Interviewer: A phenylalanine on a target loop sits ringed by nanobody side chains. The target is the probable Fe(2+)-trafficking protein of Acinetobacter baumannii: MSRQVFCRKYQKEMEGLDFAPFPGAKGQEFFENVSKQAWQEWLQHQTTLINEKRLNVFEPEAKKFLEEQREKFFNNDESVEKAEGWKPE

The starting nanobody, numbered sequentially rather than by an antibody scheme, is: QVQLVESGGGLVQAGGSLRLSCAASGFTSLIFVTAWFRRAPGKEREFVAAIFLESGETFYTDSVKGRFTISRDHAKNTVSLQMNSLRPEDTAVYYCATKGLYWPGMYWGQGTRVTVSA

Predicted complex (target, then binder):
Amino acid sequence: MSRQVFCRKYQKEMEGLDFAPFPGAKGQEFFENVSKQAWQEWLQHQTTLINEKRLNVFEPEAKKFLEEQREKFFNNDESVEKAEGWKPE
Amino acid sequence: QVQLVESGGGLVQAGGSLRLSCAASGFTSLIFVTAWFRRAPGKEREFVAAIFLESGETFYTDSVKGRFTISRDHAKNTVSLQMNSLRPEDTAVYYCATKGLYWPGMYWGQGTRVTVSA
Repeated sequence: MSRQVFCRKYQKEMEGLDFAPFPGAKGQEFFENVSKQAWQEWLQHQTTLINEKRLNVFEPEAKKFLEEQREKFFNNDESVEKAEGWKPE
Repeated sequence: QVQLVESGGGLVQAGGSLRLSCAASGFTSLIFVTAWFRRAPGKEREFVAAIFLESGETFYTDSVKGRFTISRDHAKNTVSLQMNSLRPEDTAVYYCATKGLYWPGMYWGQGTRVTVSA
């Protein structure tokens, strides 16, 4: 039986992650509030960002950029209709 | 590239114990987390336990909490799963898997078979 969470991104009950995606309080927050599907979509988006921008993920600036993009990715529901430049397609 | 080799599987009676080991080689500096999954006959692969290698933080699926312990040995690049109070429903092929922080997907071992007889 899969664990269910109310997914922050899709705003409905969905299958949750097997374990926190990273350690610490923020990781626990994601474990409790982000679905497996939403996390997998973020990982694909992150891979695209790394490849298209040629990020060196060992550099602090790249790590900070990716963490900021992760936050934007998962905050879509509260700002979707208000976010400038966002398109649903 | 990371290579994973599981060991320690076997046949054990219910109530018994086994210790599984997962040895990593290759580009092990890329490993962020190591986990154990299992696949029982006719079922989907399911999560068992995970450990974050740097922090040591651990996670367990509910059915194994209090019975299984995941641990790490930095010097040997190994992660172990101590399985106590084994039950017939723990019968499965056990796989270790690893992933990095920034890359999608997991690297999987070939599996080690655990059979728990009544």

Designer: That phenylalanine is target F19. Every structure and outcome here is computed, a presumably reasonable guess rather than a measurement.

Interviewer: Binder Y102, in CDR3, lies against target Q46, I50, V57 and L66. Any binding penalty from Y102N?

Designer: None predicted, and no bonus either, so the start remains the running best. Asparagine makes no lasting contact, but the pose shifts and contacts rearrange elsewhere, perhaps compensating.

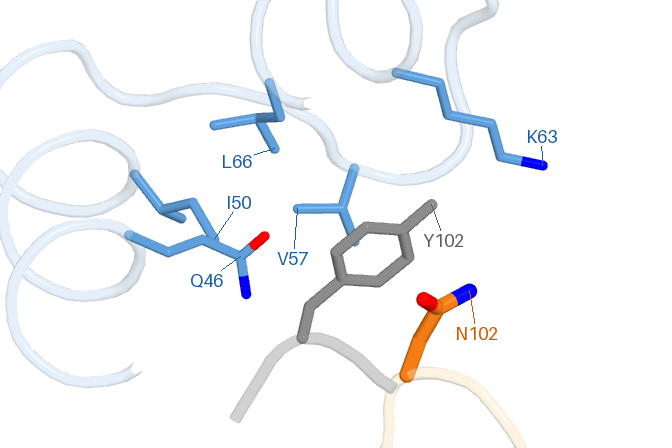
Y102N beside target Q46, I50, V57 and L66, with the old side chain gray, the new orange and target residues blue. Each close-up shows one of several predicted models, with close polar atoms joined by dashes; the text follows the consensus of the predictions, so the two can differ.

Interviewer: Binder A50, in CDR2, touches target F19. Does A50Y improve or worsen binding?

Designer: Worsens it, in the prediction. No reliable pose emerges, possibly because tyrosine crowds F19.

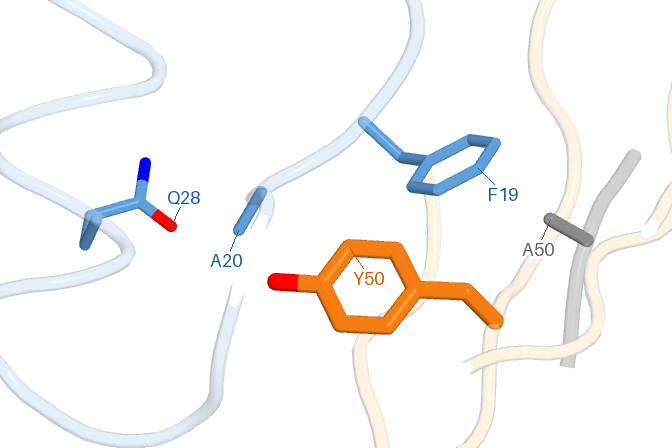
A50Y beside target F19, A20 and Q28.

Interviewer: Binder F52, in CDR2, rests on target P21, F22 and P23. Would an F52P variant lose grip?

Designer: Yes, its predicted grip loosens, and its placement becomes uncertain. Proline probably sacrifices the aromatic face that covers this loop.

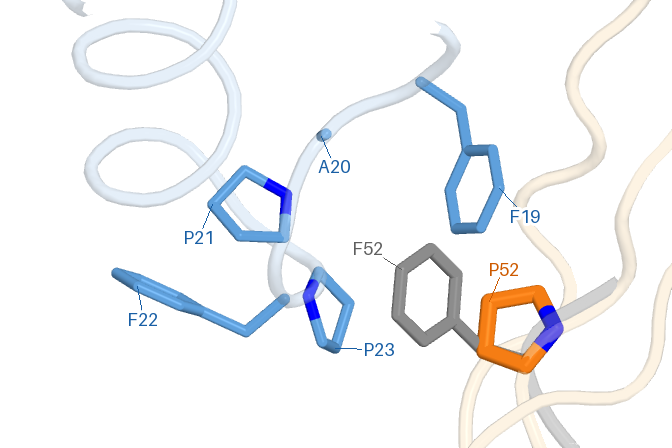
F52P, overlaid on the earlier pose, with target F19 through P23.

Interviewer: Any penalty from A50I, at the binder alanine against target F19?

Designer: Yes, a large predicted one, with no dependable pose. The branched side chain may take up room F19 needs.

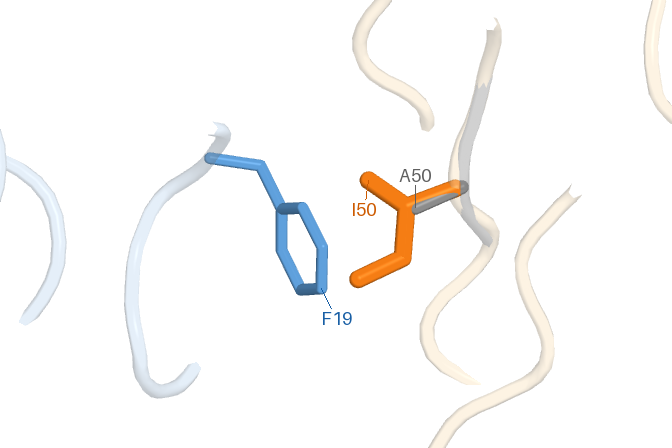
A50I, overlaid on the earlier pose, with target F19.

Interviewer: Binder V33, in CDR1, also meets target F19. Does V33P help or hurt?

Designer: It hurts predicted binding and leaves the pose unresolved. Proline lacks a backbone NH and may distort this wall of the pocket.

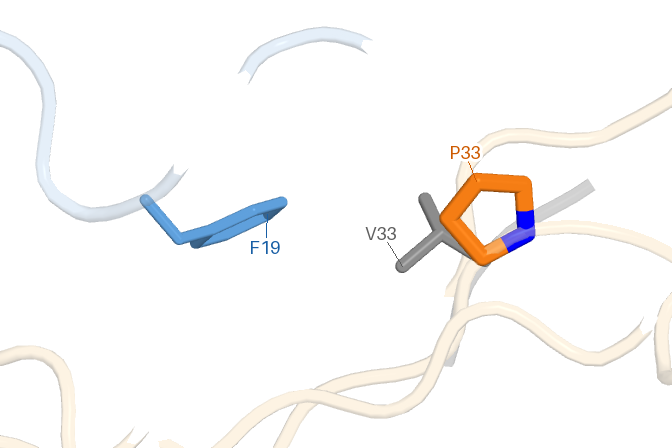
V33P, overlaid on the earlier pose, with target F19.

Interviewer: Would A50L, again beside target F19, loosen the grip?

Designer: Yes, sharply, in the model, with no convincing pose. Tyrosine, isoleucine and leucine all fare worse than alanine, suggesting limited space, though size alone doesn't explain their order.

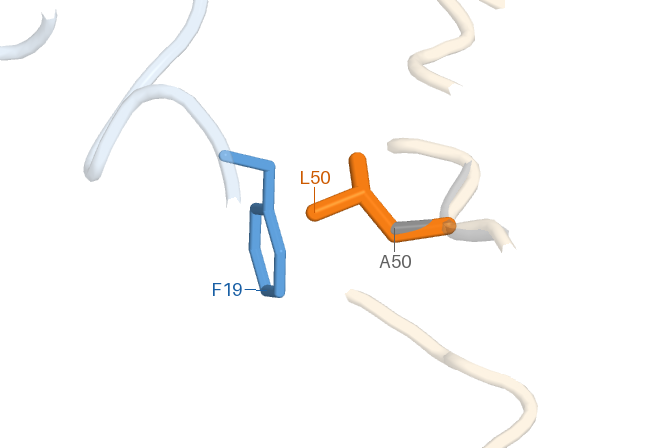
A50L, overlaid on the earlier pose, with target F19.

Interviewer: Binder E57, in CDR2, touches target P23 and hydrogen-bonds to the G24 backbone. Binder P104, in CDR3, grazes target T47. Any penalty from E57R with P104H?

Designer: Yes, a large one is predicted, and the pose is uncertain. Losing that hydrogen bond could matter, but neither replacement is isolated.

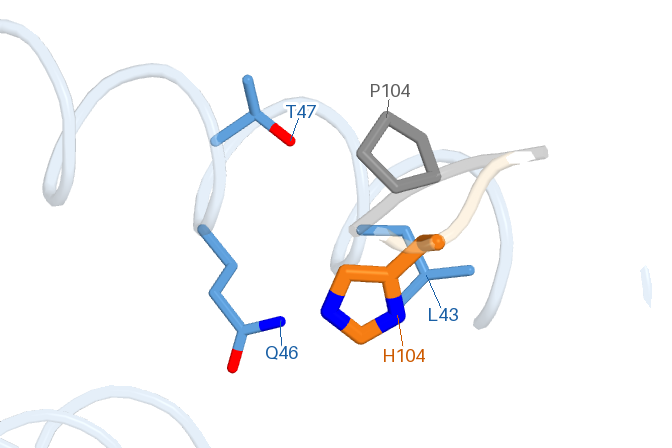
P104H, overlaid on the earlier pose, with target L43, Q46 and T47.

Interviewer: Binder M106, in CDR3, has no consistent target contact. Does M106F improve or worsen binding?

Designer: It greatly improves predicted binding and becomes the running best. F106 reaches target F19, and binder L30 now meets target F58. The rigid aromatic ring probably completes the pocket around F19.

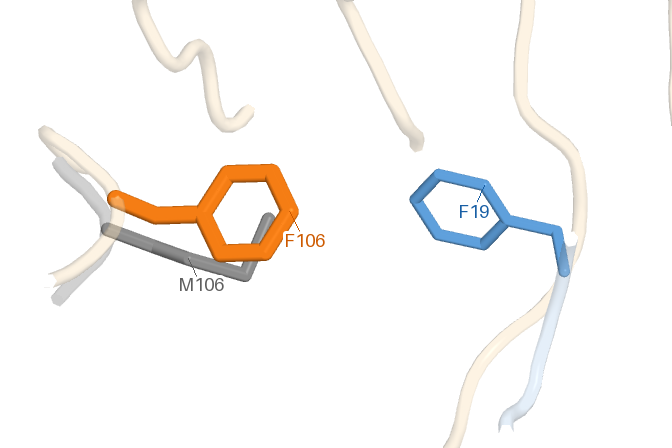
M106F beside target F19.

Interviewer: Binder F59, in CDR2, covers target F19 and A20. Would an F59D variant lose grip?

Designer: Yes, its modelled grip loosens greatly, with no trustworthy pose. Aspartate removes a ring and puts charge beside nonpolar residues, where shedding water is probably costly.

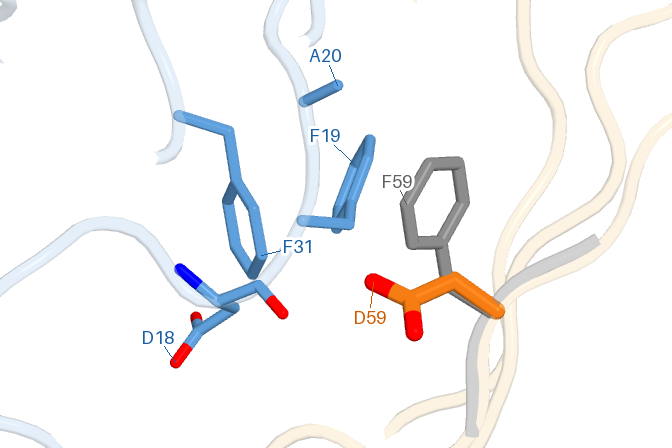
F59D, overlaid on the earlier pose, with target D18, F19, A20 and F31.

Interviewer: Binder F32, in CDR1, contacts target F22 and P23, while L101, in CDR3, brushes target Q46. Any penalty from F32D with L101T?

Designer: None; it's a predicted bonus, and both join the running best. D32 has no stable contact, and T101 still brushes Q46. The contacts don't explain the gain, and neither replacement can claim it alone.

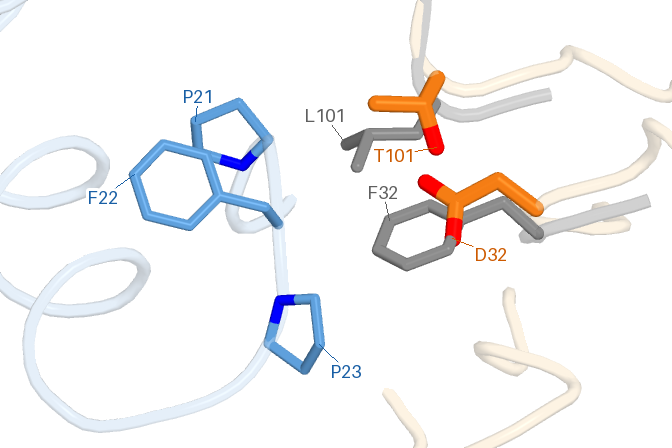
F32D and L101T, with target P21, F22 and P23.

Interviewer: Binder K99, in CDR3, lightly touches target L43. Does K99Q improve or worsen binding?

Designer: Worsens it, by prediction. Glutamine keeps that light touch, so the contacts offer no explanation.

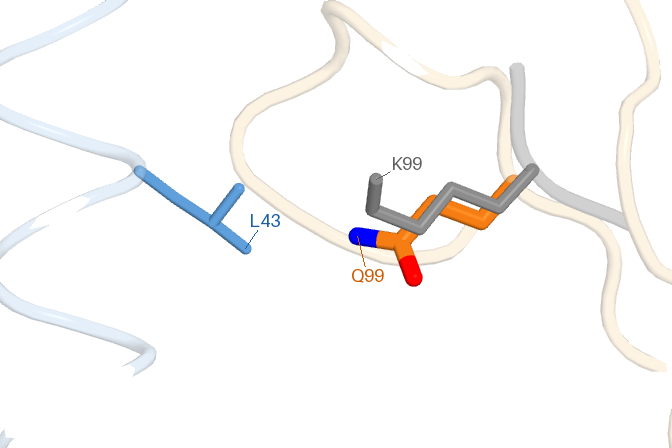
K99Q beside target L43.

Interviewer: Binder T101 skims target Q46, and binder F106 presses on target F19. Would T101S with F106L lose grip?

Designer: Yes, a much looser grip is expected, with no settled pose. Losing the ring against F19 is a plausible cause, though serine may contribute.

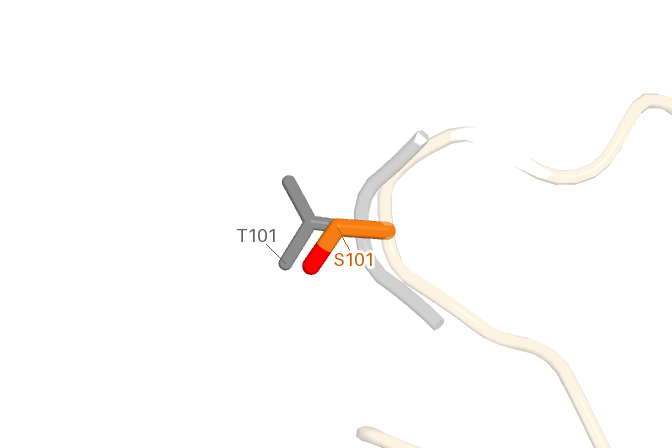
T101S, with no target residue near enough to draw.

Interviewer: Binder P104 sits at the edge of target L43 and T47. Any penalty from P104R?

Designer: None predicted, and no bonus, so proline stays. Arginine lies along target Q44 and T47, but ordering its flexible chain may offset the added contact.

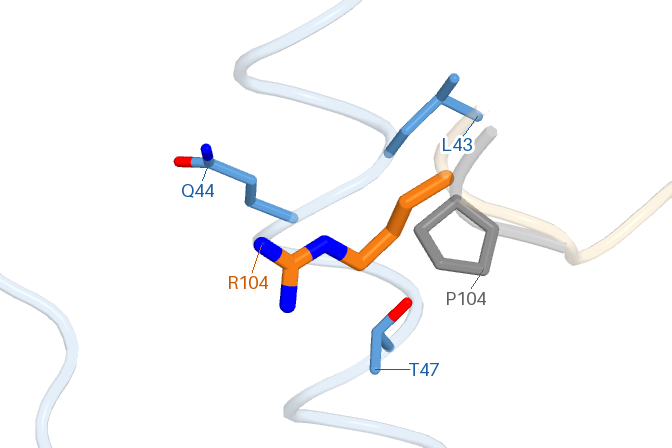
P104R beside target L43, Q44 and T47.

Interviewer: Binder F59 still covers target F19 and A20. Can you tell me whether F59H improves or worsens binding?

Designer: Improves it, in the model, and it joins the running best. Histidine keeps the F19 contact and gives up A20. Set against aspartate, this suggests a ring matters, though the contacts don't show why histidine beats phenylalanine.

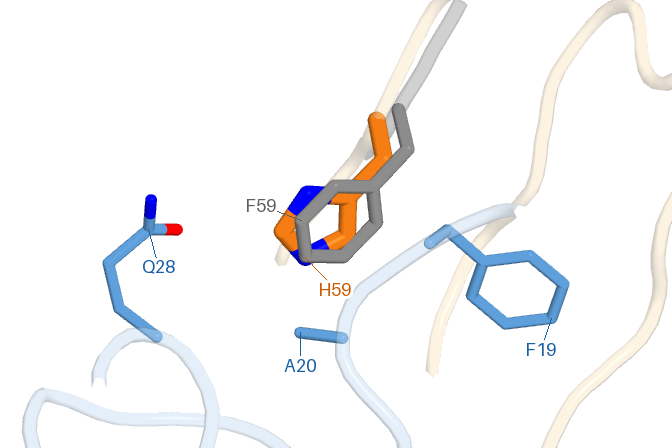
F59H beside target F19, A20 and Q28.

Interviewer: Binder S55, in CDR2, grazes target P23, and binder Y102 meets target Q46, I50, V57 and L66. Would S55V with Y102L lose grip?

Designer: Yes, its predicted grip loosens greatly. V55 settles against P23, and binder P104 against target L43. L102 makes a backbone hydrogen bond with target T47 but keeps only V57 of its former partners. That lost coverage may outweigh the gains, though valine could share the blame.

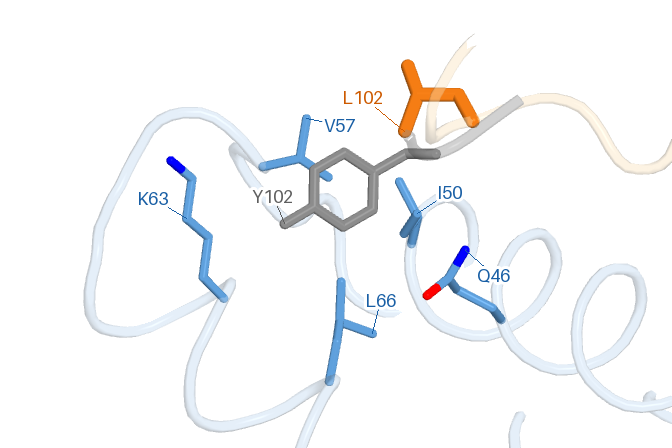
Y102L beside target Q46, I50, V57 and L66.

Interviewer: Binder E57 engages target P23 and the G24 backbone, while binder T101 brushes target Q46. Any penalty from E57Y with T101N?

Designer: Yes, a large computed penalty. Y57 keeps P23 but loses the hydrogen bond, N101 still brushes Q46, and binder H59 gains target A20. The missing bond is the likeliest cause, although it isn't isolated.

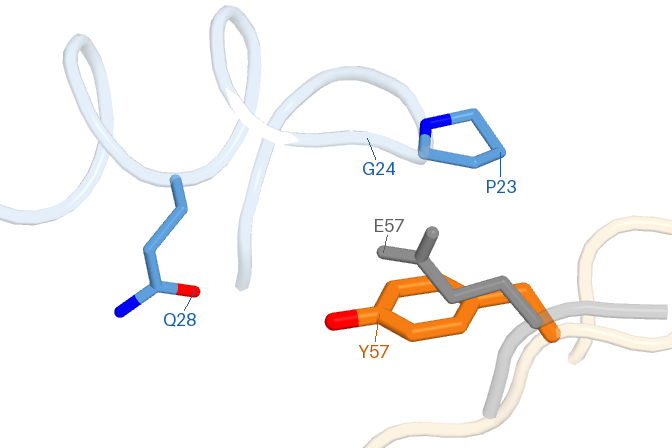
E57Y beside target P23, G24 and Q28.

Interviewer: With binder Y102 on its patch around target I50 and binder F106 on target F19, does Y102F plus F106L improve or worsen binding?

Designer: Worsens it greatly, by prediction. F102 keeps target Q46 and V57 but loses I50 and L66. Binder L106 and F52 come away from F19 as framework F37 meets it, and binder K99 leaves target L43. Both patches seem to suffer, and the replacements' shares are unclear.

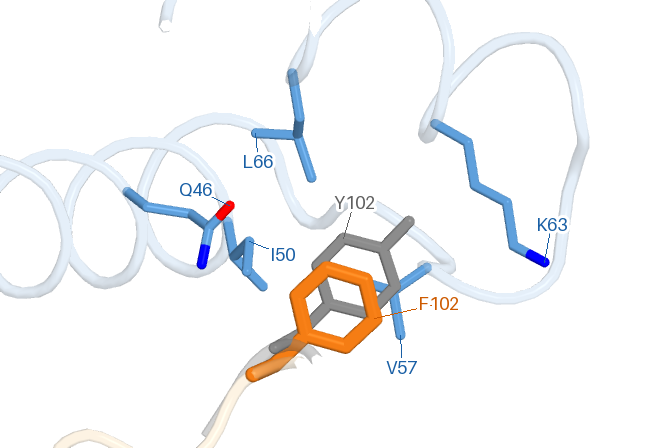
Y102F beside target Q46, I50, V57 and L66.

Interviewer: Binder F52 now spans target F19, P21, F22 and P23. Would an F52I variant lose grip?

Designer: Yes, severely, in the model, and no clear pose remains. As with proline, a nonpolar side chain seems insufficient; flat aromatic faces tend to suit proline-rich surfaces.

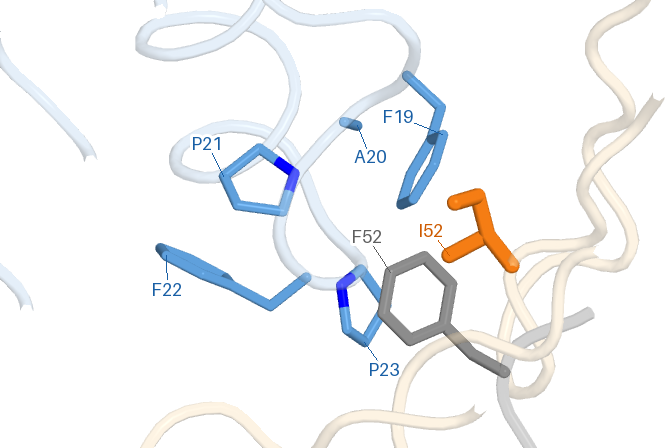
F52I beside target F19 through P23.

Interviewer: Binder S55 just reaches target P23, and binder Y102 rests on target Q46, I50, V57 and L66. Any penalty from S55F with Y102W?

Designer: Yes, a large predicted one, without a reliable pose. Either larger side chain might crowd the interface.

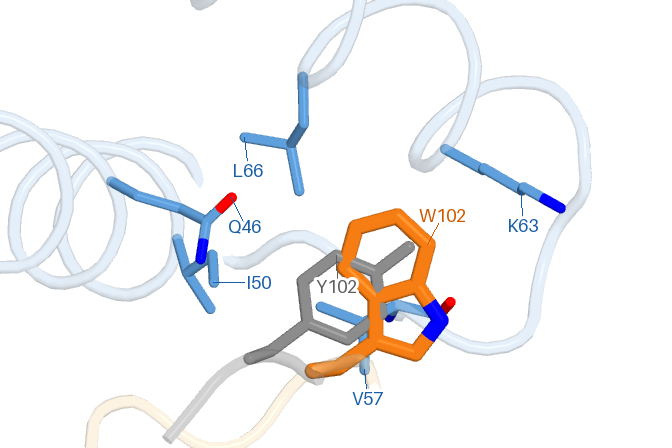
Y102W beside target Q46, I50, V57 and L66.

Interviewer: Which variant ranks best overall?

Designer: The one carrying F32D, F59H, L101T and M106F. It has a confidently modelled interface and is predicted to bind far better than the start: QVQLVESGGGLVQAGGSLRLSCAASGFTSLIDVTAWFRRAPGKEREFVAAIFLESGETHYTDSVKGRFTISRDHAKNTVSLQMNSLRPEDTAVYYCATKGTYWPGFYWGQGTRVTVSA

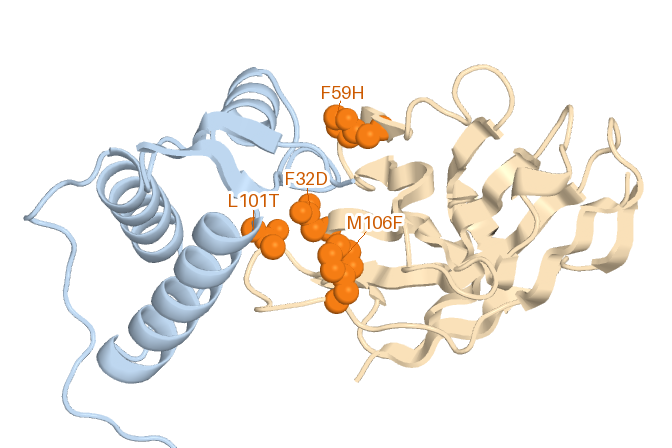
The whole final complex, target pale blue and binder pale orange, with side chains that differ from the start as orange spheres.

Interviewer: What does this target want from a binder?

Designer: The predictions favor a snug pocket around target F19, built from binder V33, A35, F47, A50, F52, H59 and F106. They favor a small residue at 50, phenylalanine at 52 and 106, and a ring at 59, preferably histidine. Binder F52 also covers target P21 through P23, beside the hydrogen bond from binder E57 to target G24.

Further out, binder L30 meets target F58, and binder K99, preferred over glutamine, meets target L43. Binder Y102 covers target Q46, I50, V57 and L66. Keeping E57 and Y102 looks prudent, though their losses come only in paired replacements, and Y102N is neutral in the starting design.

The predictions disfavor bulk at binder position 50, proline at 33 or 52, aspartate at 59, and trading the pocket's rings for aliphatic side chains.